The target is large ribosomal subunit protein uL29 from unclassified Gammaproteobacteria.

Target sequence: MISSDLIESSEKELQEKIDQLSKELFELRMQKSIGQLGQSHMLKQVKKEIARVKTLINRRKKEEVAS

Starting minibinder sequence: SEPTPEELKEKLIGSVREVVRMMEEAAERGNLELVKEYAKDFLKLLRNLIPKYKPNPPLYEIAKEAYRDFRRAARRIIREAREALAAA

This is the structural model for those sequences.
Amino acid sequence: MISSDLIESSEKELQEKIDQLSKELFELRMQKSIGQLGQSHMLKQVKKEIARVKTLINRRKKEEVAS
Amino acid sequence: SEPTPEELKEKLIGSVREVVRMMEEAAERGNLELVKEYAKDFLKLLRNLIPKYKPNPPLYEIAKEAYRDFRRAARRIIREAREALAAA
Repeated sequence: MISSDLIESSEKELQEKIDQLSKELFELRMQKSIGQLGQSHMLKQVKKEIARVKTLINRRKKEEVAS
Repeated sequence: SEPTPEELKEKLIGSVREVVRMMEEAAERGNLELVKEYAKDFLKLLRNLIPKYKPNPPLYEIAKEAYRDFRRAARRIIREAREALAAA
């Protein structure tokens, strides 16, 4: 699914994924600000996915340098 | 129930900081459309919040201050993002 596609994605595609996830995080924070978001694991899940994508970007950069 | 003035101020300062940071990160990625979308949506949220506190002047003033602070930061971030793209 998405994680397999991310492994093969270019750095540009990974940056676009960060923008998509950033928008998802923003919408969740807006819901929280107006009290419509109860106890939600969605914030933590989106933050974890952003961290995974950032790790993939950094790993791709390290592999380029080491090559 | 309504927050204390300190609670509202802390919550709004935190929310403004988070949205500003998200706008700055989007600007660093060159995504001006996302920067503007975040500003528009958060300004709308803050504008809708202010009238709710009208009967409580300390809370009302805190909400108006948060709105003005964010608006100033958002205008600066959008301007700088446009200039960076024009210079590229």

All structures and outcomes described here are computed predictions, and none has been measured in an experiment.

Round 1 makes the mutation D41I in the binder's second helix, and the calculation strongly favors it. The aspartate lies against target F26, whereas the isoleucine meets both F26 and E27. A hydrophobic side chain plausibly suits the aromatic ring better, and it removes a negative charge from the vicinity of a glutamate. The binder also shifts: its L12, V19 and E37 settle against target I34, M30 and K23, respectively, while its E18 and M22 give up some packing. The D41I variant becomes the incumbent, the design on which further mutations are made.

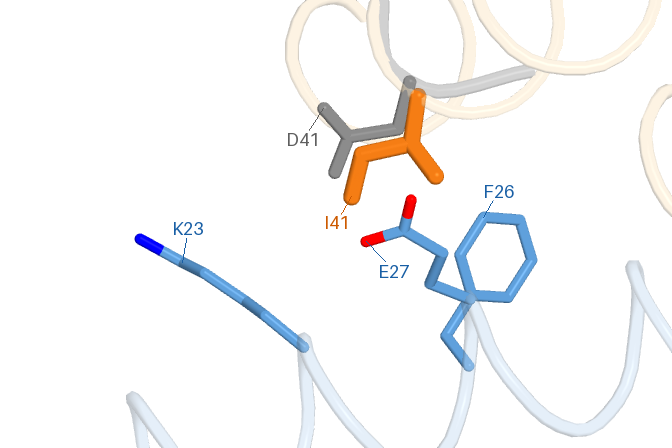
D41I near target K23, F26 and E27, with the old binder laid onto the new pose, the old side chain gray, the new one orange and target residues blue. In every panel, a dashed line is a polar contact in that particular model; the description keeps to bonds found in a majority of the models.

In round 2, K52E scores below the incumbent. Binder K52, farther along helix 2, only grazes Q36 in a target loop, and the glutamate forms a hydrogen bond to that residue. The contacts do not explain the decline, although an exposed hydrogen bond often adds little because it replaces bonds to water.

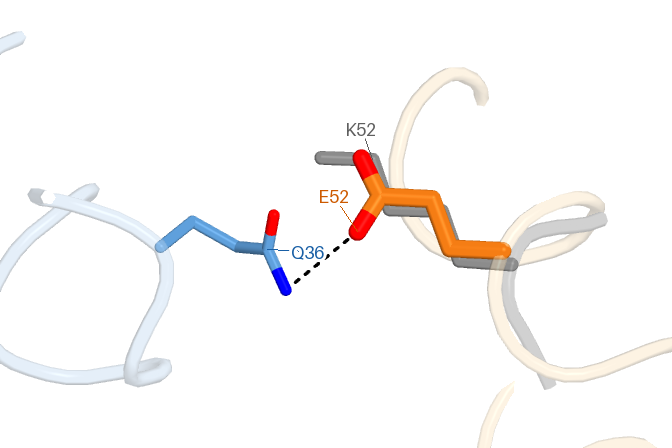
K52E beside target Q36.

Round 3 tests I41K, which underperforms in silico. The lysine still rests on target F26 and forms a salt bridge with E27. The pose shifts, restoring polar contacts from binder R29 and N31 to target D19 but undoing the packing that binder L12, V19 and E37 gained in round 1. Pairing charges here appears to be worth less than the fit that isoleucine supports.

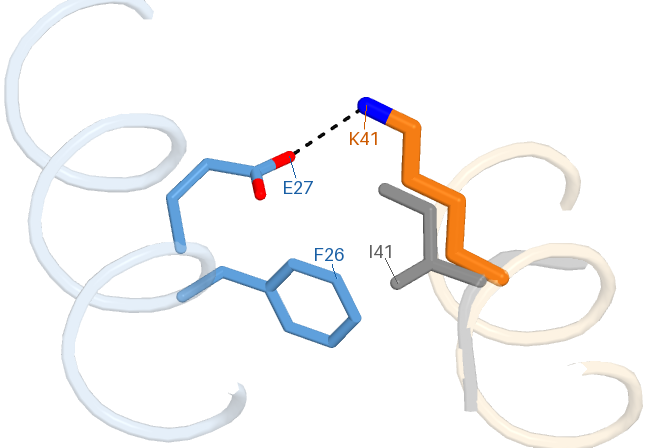
I41K with target F26 and E27, the old binder superimposed on the new pose.

I41L, in round 4, is predicted to bind far worse than the incumbent. Where isoleucine sits against target F26 and E27, the leucine variant cannot be placed on the target with confidence. The two side chains are isomers, so hydrophobicity and size alone cannot account for the difference. The likely requirement is shape, since isoleucine branches next to the backbone and leucine one carbon farther out.

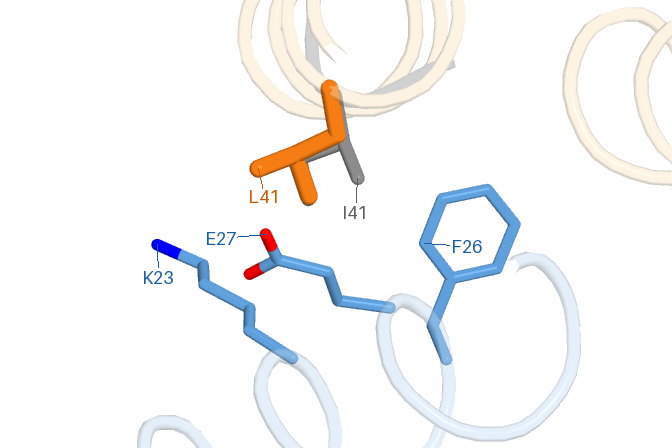
I41L alongside target K23, F26 and E27.

Round 5 introduces L45G, and the calculation strongly disfavors it. Binder L45, one helical turn beyond I41, fits against target E27, M30 and Q31; with glycine, no reliable arrangement of the complex emerges. Removing the side chain probably leaves a gap in the hydrophobic contact surface, and the flexibility of glycine may also weaken helix 2.

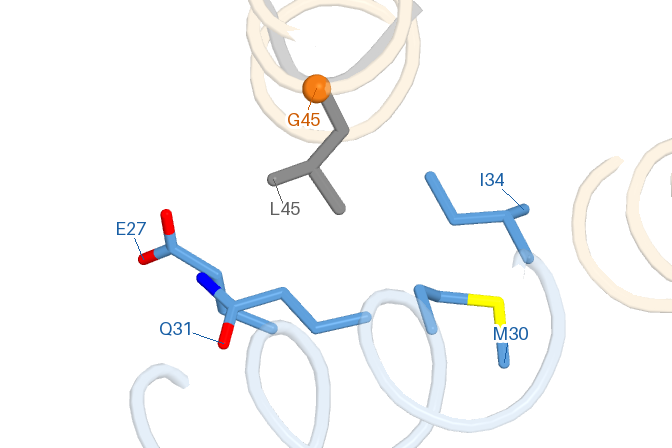
L45G near target E27, M30, Q31 and I34, with the variant laid onto the earlier design's pose.

In round 6, E18A scores about level with the incumbent. Binder E18, in helix 1, forms a salt bridge with target R29, while alanine has no persistent contact with the target. The bridge may contribute little, or alanine's preference for helices may offset its loss. The incumbent keeps E18.

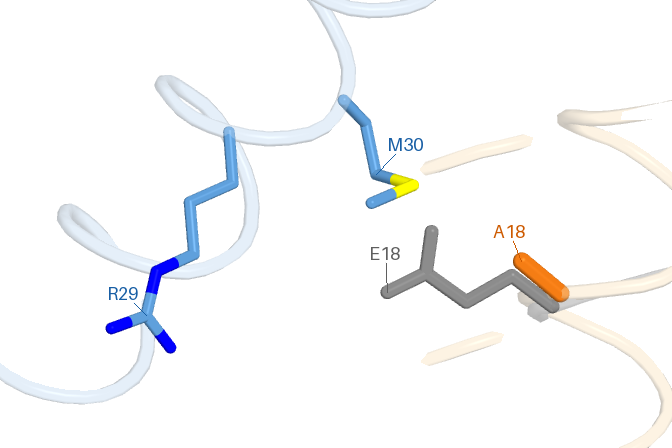
E18A with target R29 and M30.

Round 7 tries I41Y, which scores far below the incumbent. The contacts of isoleucine with target F26 and E27 give way to a complex with no dependable pose. An aromatic ring can be a good partner for phenylalanine, but tyrosine is presumably too bulky or the wrong shape here, consistent with the narrow tolerance seen with leucine.

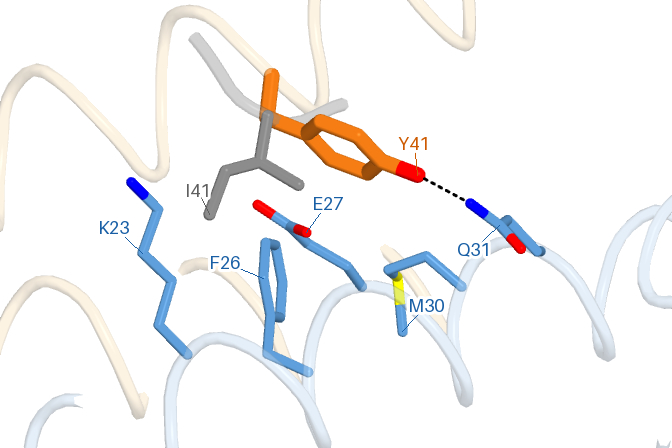
I41Y among target K23, F26, E27, M30 and Q31.

K11T, the mutation in round 8, underperforms in silico by a wide margin. Binder K11 in helix 1 only brushes target S33, and threonine makes similarly faint contact with S33 and I34. Elsewhere, binder L45 loses its packing against target E27. These small changes do not explain so large a drop. One possibility is that threonine, a poorer helix former than lysine, unsettles this part of the binder.

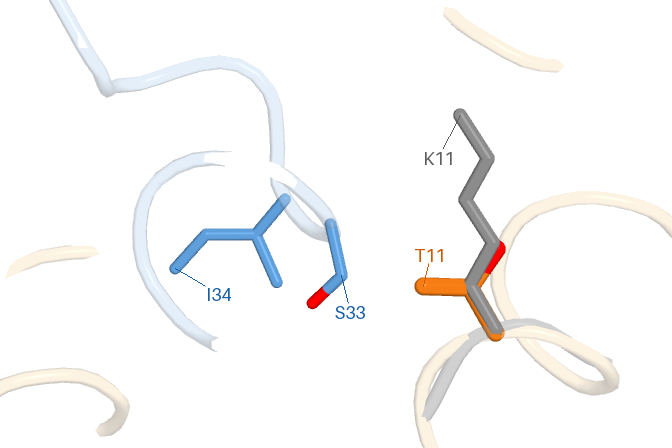
K11T beside target S33 and I34, with the old binder laid onto the new pose.

Round 9 makes Y38W, which the calculation neither favors nor disfavors appreciably. Both rings, projecting from helix 2, lie against target F26, and in the variant binder S15 gains a hydrogen bond to the backbone of target S33. Either aromatic side chain seems to supply the surface this position needs. Y38 stays in the incumbent.

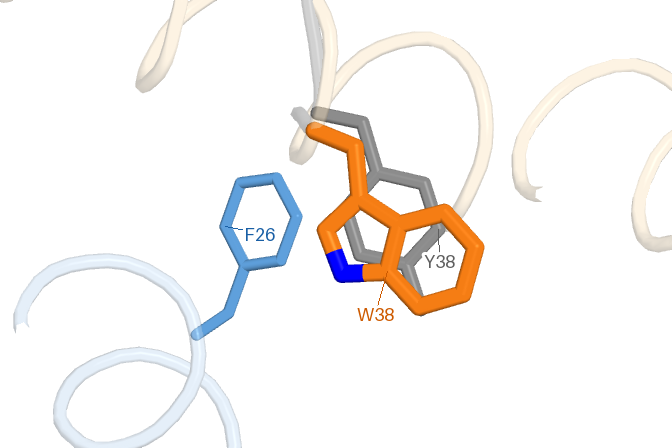
Y38W next to target F26.

In round 10, S15G is predicted to bind much worse. Binder S15 in helix 1 hydrogen-bonds to target S33, whereas glycine barely reaches target M30 and S33. Binder L45 also loses contact with target E27. The serine may help hold helix 1 in register with the target, and glycine would sacrifice that bond while making the helix more flexible.

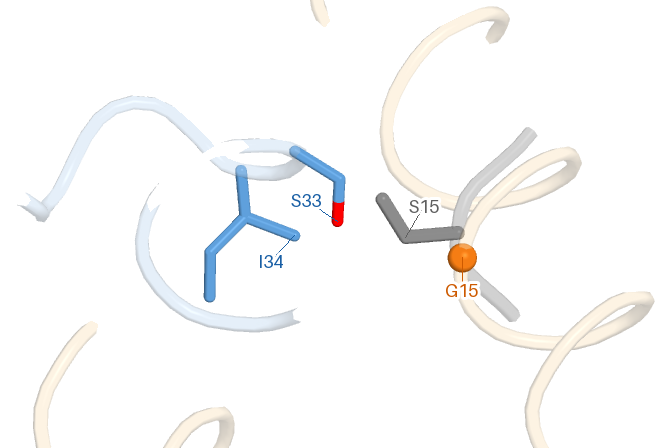
S15G near target S33 and I34.

Round 11 tests K52R, and it is disfavored by the calculation. Arginine keeps the positive charge and turns lysine's glancing contact with target Q36 into packing and a hydrogen bond. As with glutamate, closer engagement of Q36 accompanies a poorer result, for reasons the contacts do not reveal. An added contact is not by itself evidence of a better design.

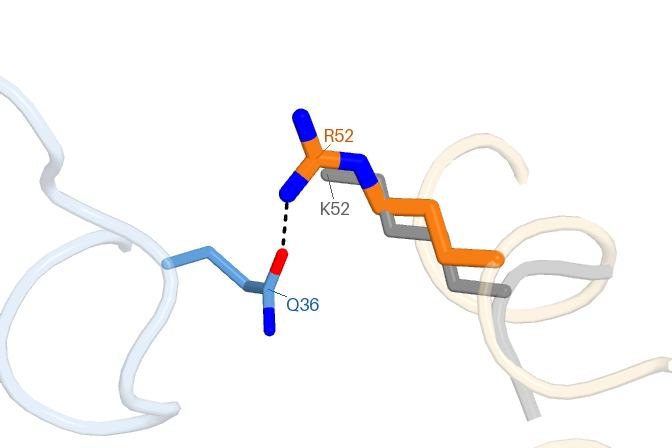
K52R beside target Q36.

V19A, in round 12, outperforms the incumbent in silico. This helix 1 position contacts target F26 and M30 with either side chain, but its surroundings change. Binder K11 now lies against target I34, and binder S15 gains a hydrogen bond to the backbone of target S33. Against that, binder R21 comes near the like-charged target R29, and binder L12, L45 and L49 lose packing with target I34, E27 and Q36, respectively. The smaller, helix-favoring alanine may let helix 1 seat more comfortably. The new incumbent carries D41I+V19A.

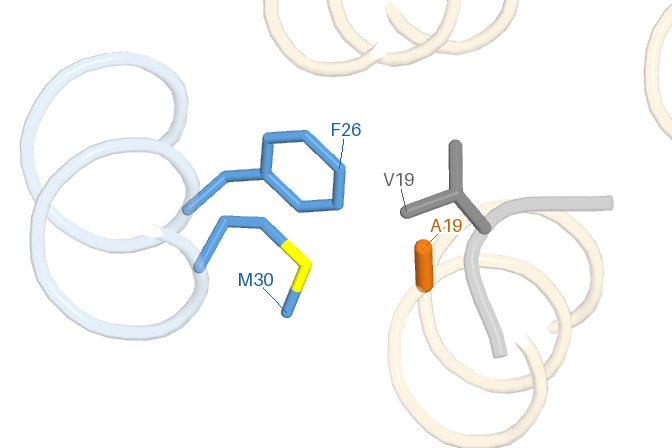
V19A with target F26 and M30.

Round 13 introduces A19I, which scores far below this incumbent. Isoleucine retains the contact with target F26 but loses M30, and the binder moves. Its S15 and E18 now lie against F26, and its K11 trades packing on target I34 for a hydrogen bond to the backbone of target S33. The hydrogen bonds from binder S15 to S33 disappear. The added bulk seems to push helix 1 out of register.

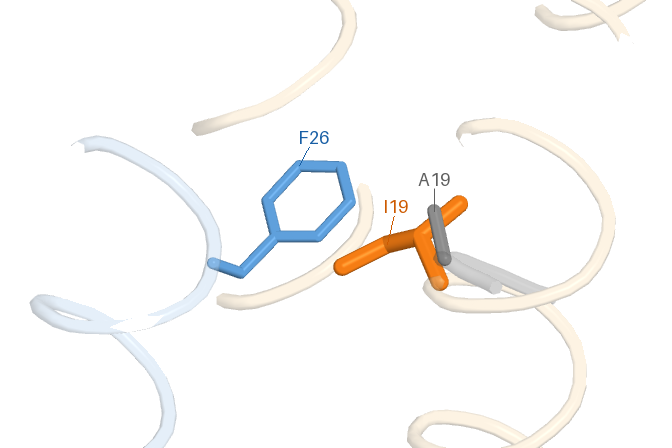
A19I beside target F26, the old binder superimposed on the new pose.

The calculation strongly disfavors A19F in round 14. Alanine fits against target F26 and M30, but the phenylalanine variant yields no trustworthy placement. Alanine thus ranks above valine and far above isoleucine and phenylalanine, which suggests that space is limiting at position 19 even though its neighbors on the target are hydrophobic.

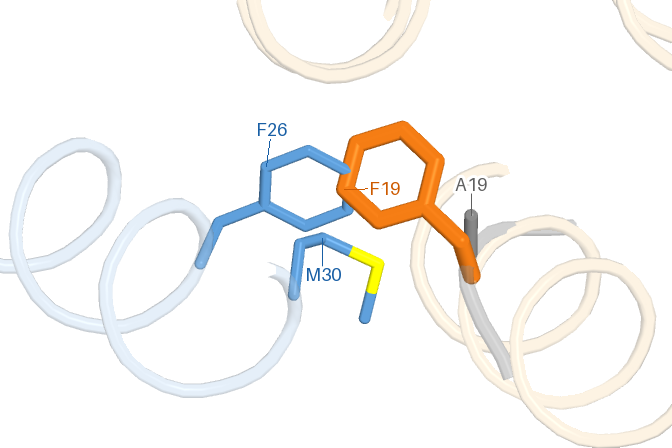
A19F near target F26 and M30, with the variant laid onto the earlier design's pose.

Round 15 makes L45R, and predicted binding is far worse. Arginine preserves leucine's contacts with target M30 and Q31 and extends to target I34, while binder L34 loses contact with target S22. The longer reach probably comes at the cost of placing a charge among nonpolar side chains without an acidic partner. Together with the glycine result, this points to a need for hydrophobic bulk at position 45.

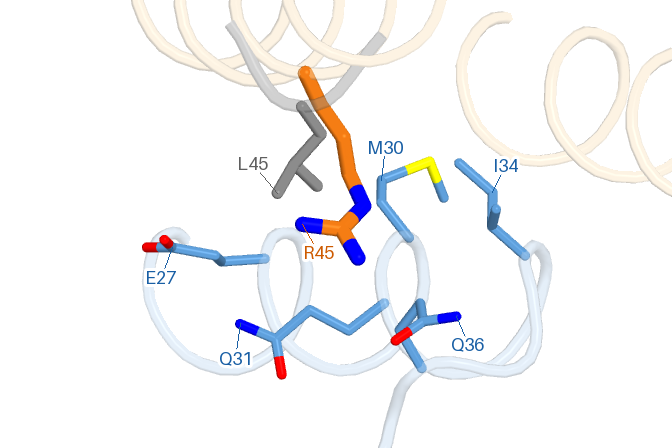
L45R among target E27, M30, Q31, I34 and Q36.

In round 16, S15L underperforms markedly in silico. Serine's hydrogen bonds to target S33, including the one to its backbone, are replaced by leucine packing against target M30. The pose shifts: the binder gains contacts with target D19 and S22, but its K11 leaves target I34 and its E18 and A19 leave M30. Since both a smaller and a larger replacement fare poorly, the small polar side chain of serine is probably what matters.

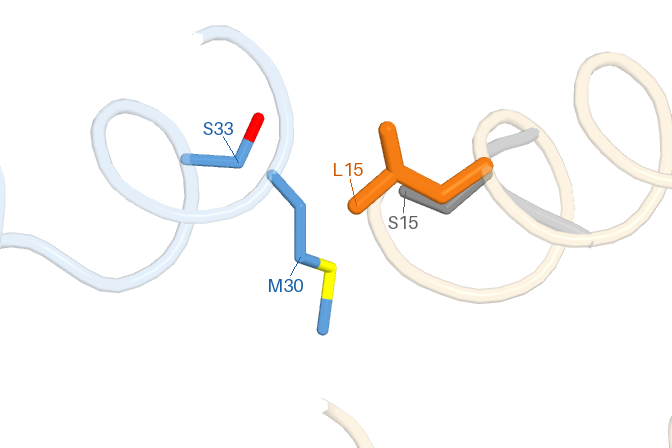
S15L with target M30 and S33, the old binder laid onto the new pose.

Round 17 tests R21S, which is predicted to bind about as well as the incumbent. Binder R21, in helix 1, lies close to the positive charge of target R29, while serine makes no lasting contact. Removing the apparent repulsion brings no clear benefit, perhaps because the arginines are flexible and screened by water. R21 is retained.

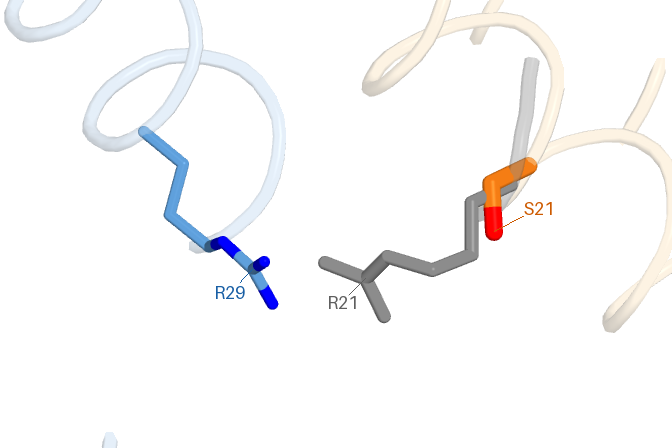
R21S near target R29.

The best design overall is D41I+V19A, which scores far above the starting minibinder and has a confidently predicted interface.

Final sequence: SEPTPEELKEKLIGSVREAVRMMEEAAERGNLELVKEYAKIFLKLLRNLIPKYKPNPPLYEIAKEAYRDFRRAARRIIREAREALAAA

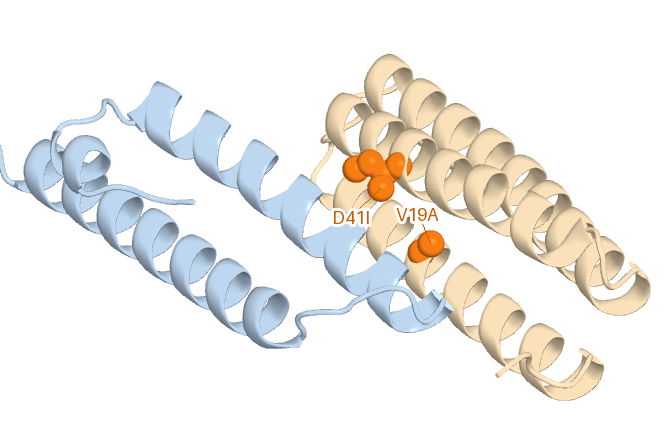
The whole final complex, with the target pale blue, the binder pale orange and the side chains changed by D41I+V19A as orange spheres.

Against this target, the predictions favor a binder whose two helices fit closely around target F26 and M30. Binder A19, M22, Y38, I41, F42 and L45 make up that contact surface, although M22 and F42 are not tested by mutation. Among the side chains compared, the calculation prefers isoleucine specifically at 41, a small alanine at 19 and a hydrophobic leucine at 45, and it accepts either tyrosine or tryptophan at 38. Beside this core, it favors serine at 15 to hydrogen-bond with target S33. It also prefers lysine at 11 and 52, for reasons the contacts leave unclear.

The predictions argue against charge or a differently shaped side chain at binder position 41, extra bulk at 19, glycine or arginine at 45, and loss of the hydroxyl at 15. Removing either charge near target R29, at binder position 18 or 21, makes little difference, and added bonds to target E27 or Q36 accompany poorer outcomes. What the calculation chiefly rewards is a well-shaped nonpolar fit at target F26 and M30, with a small hydrogen-bonding partner for target S33.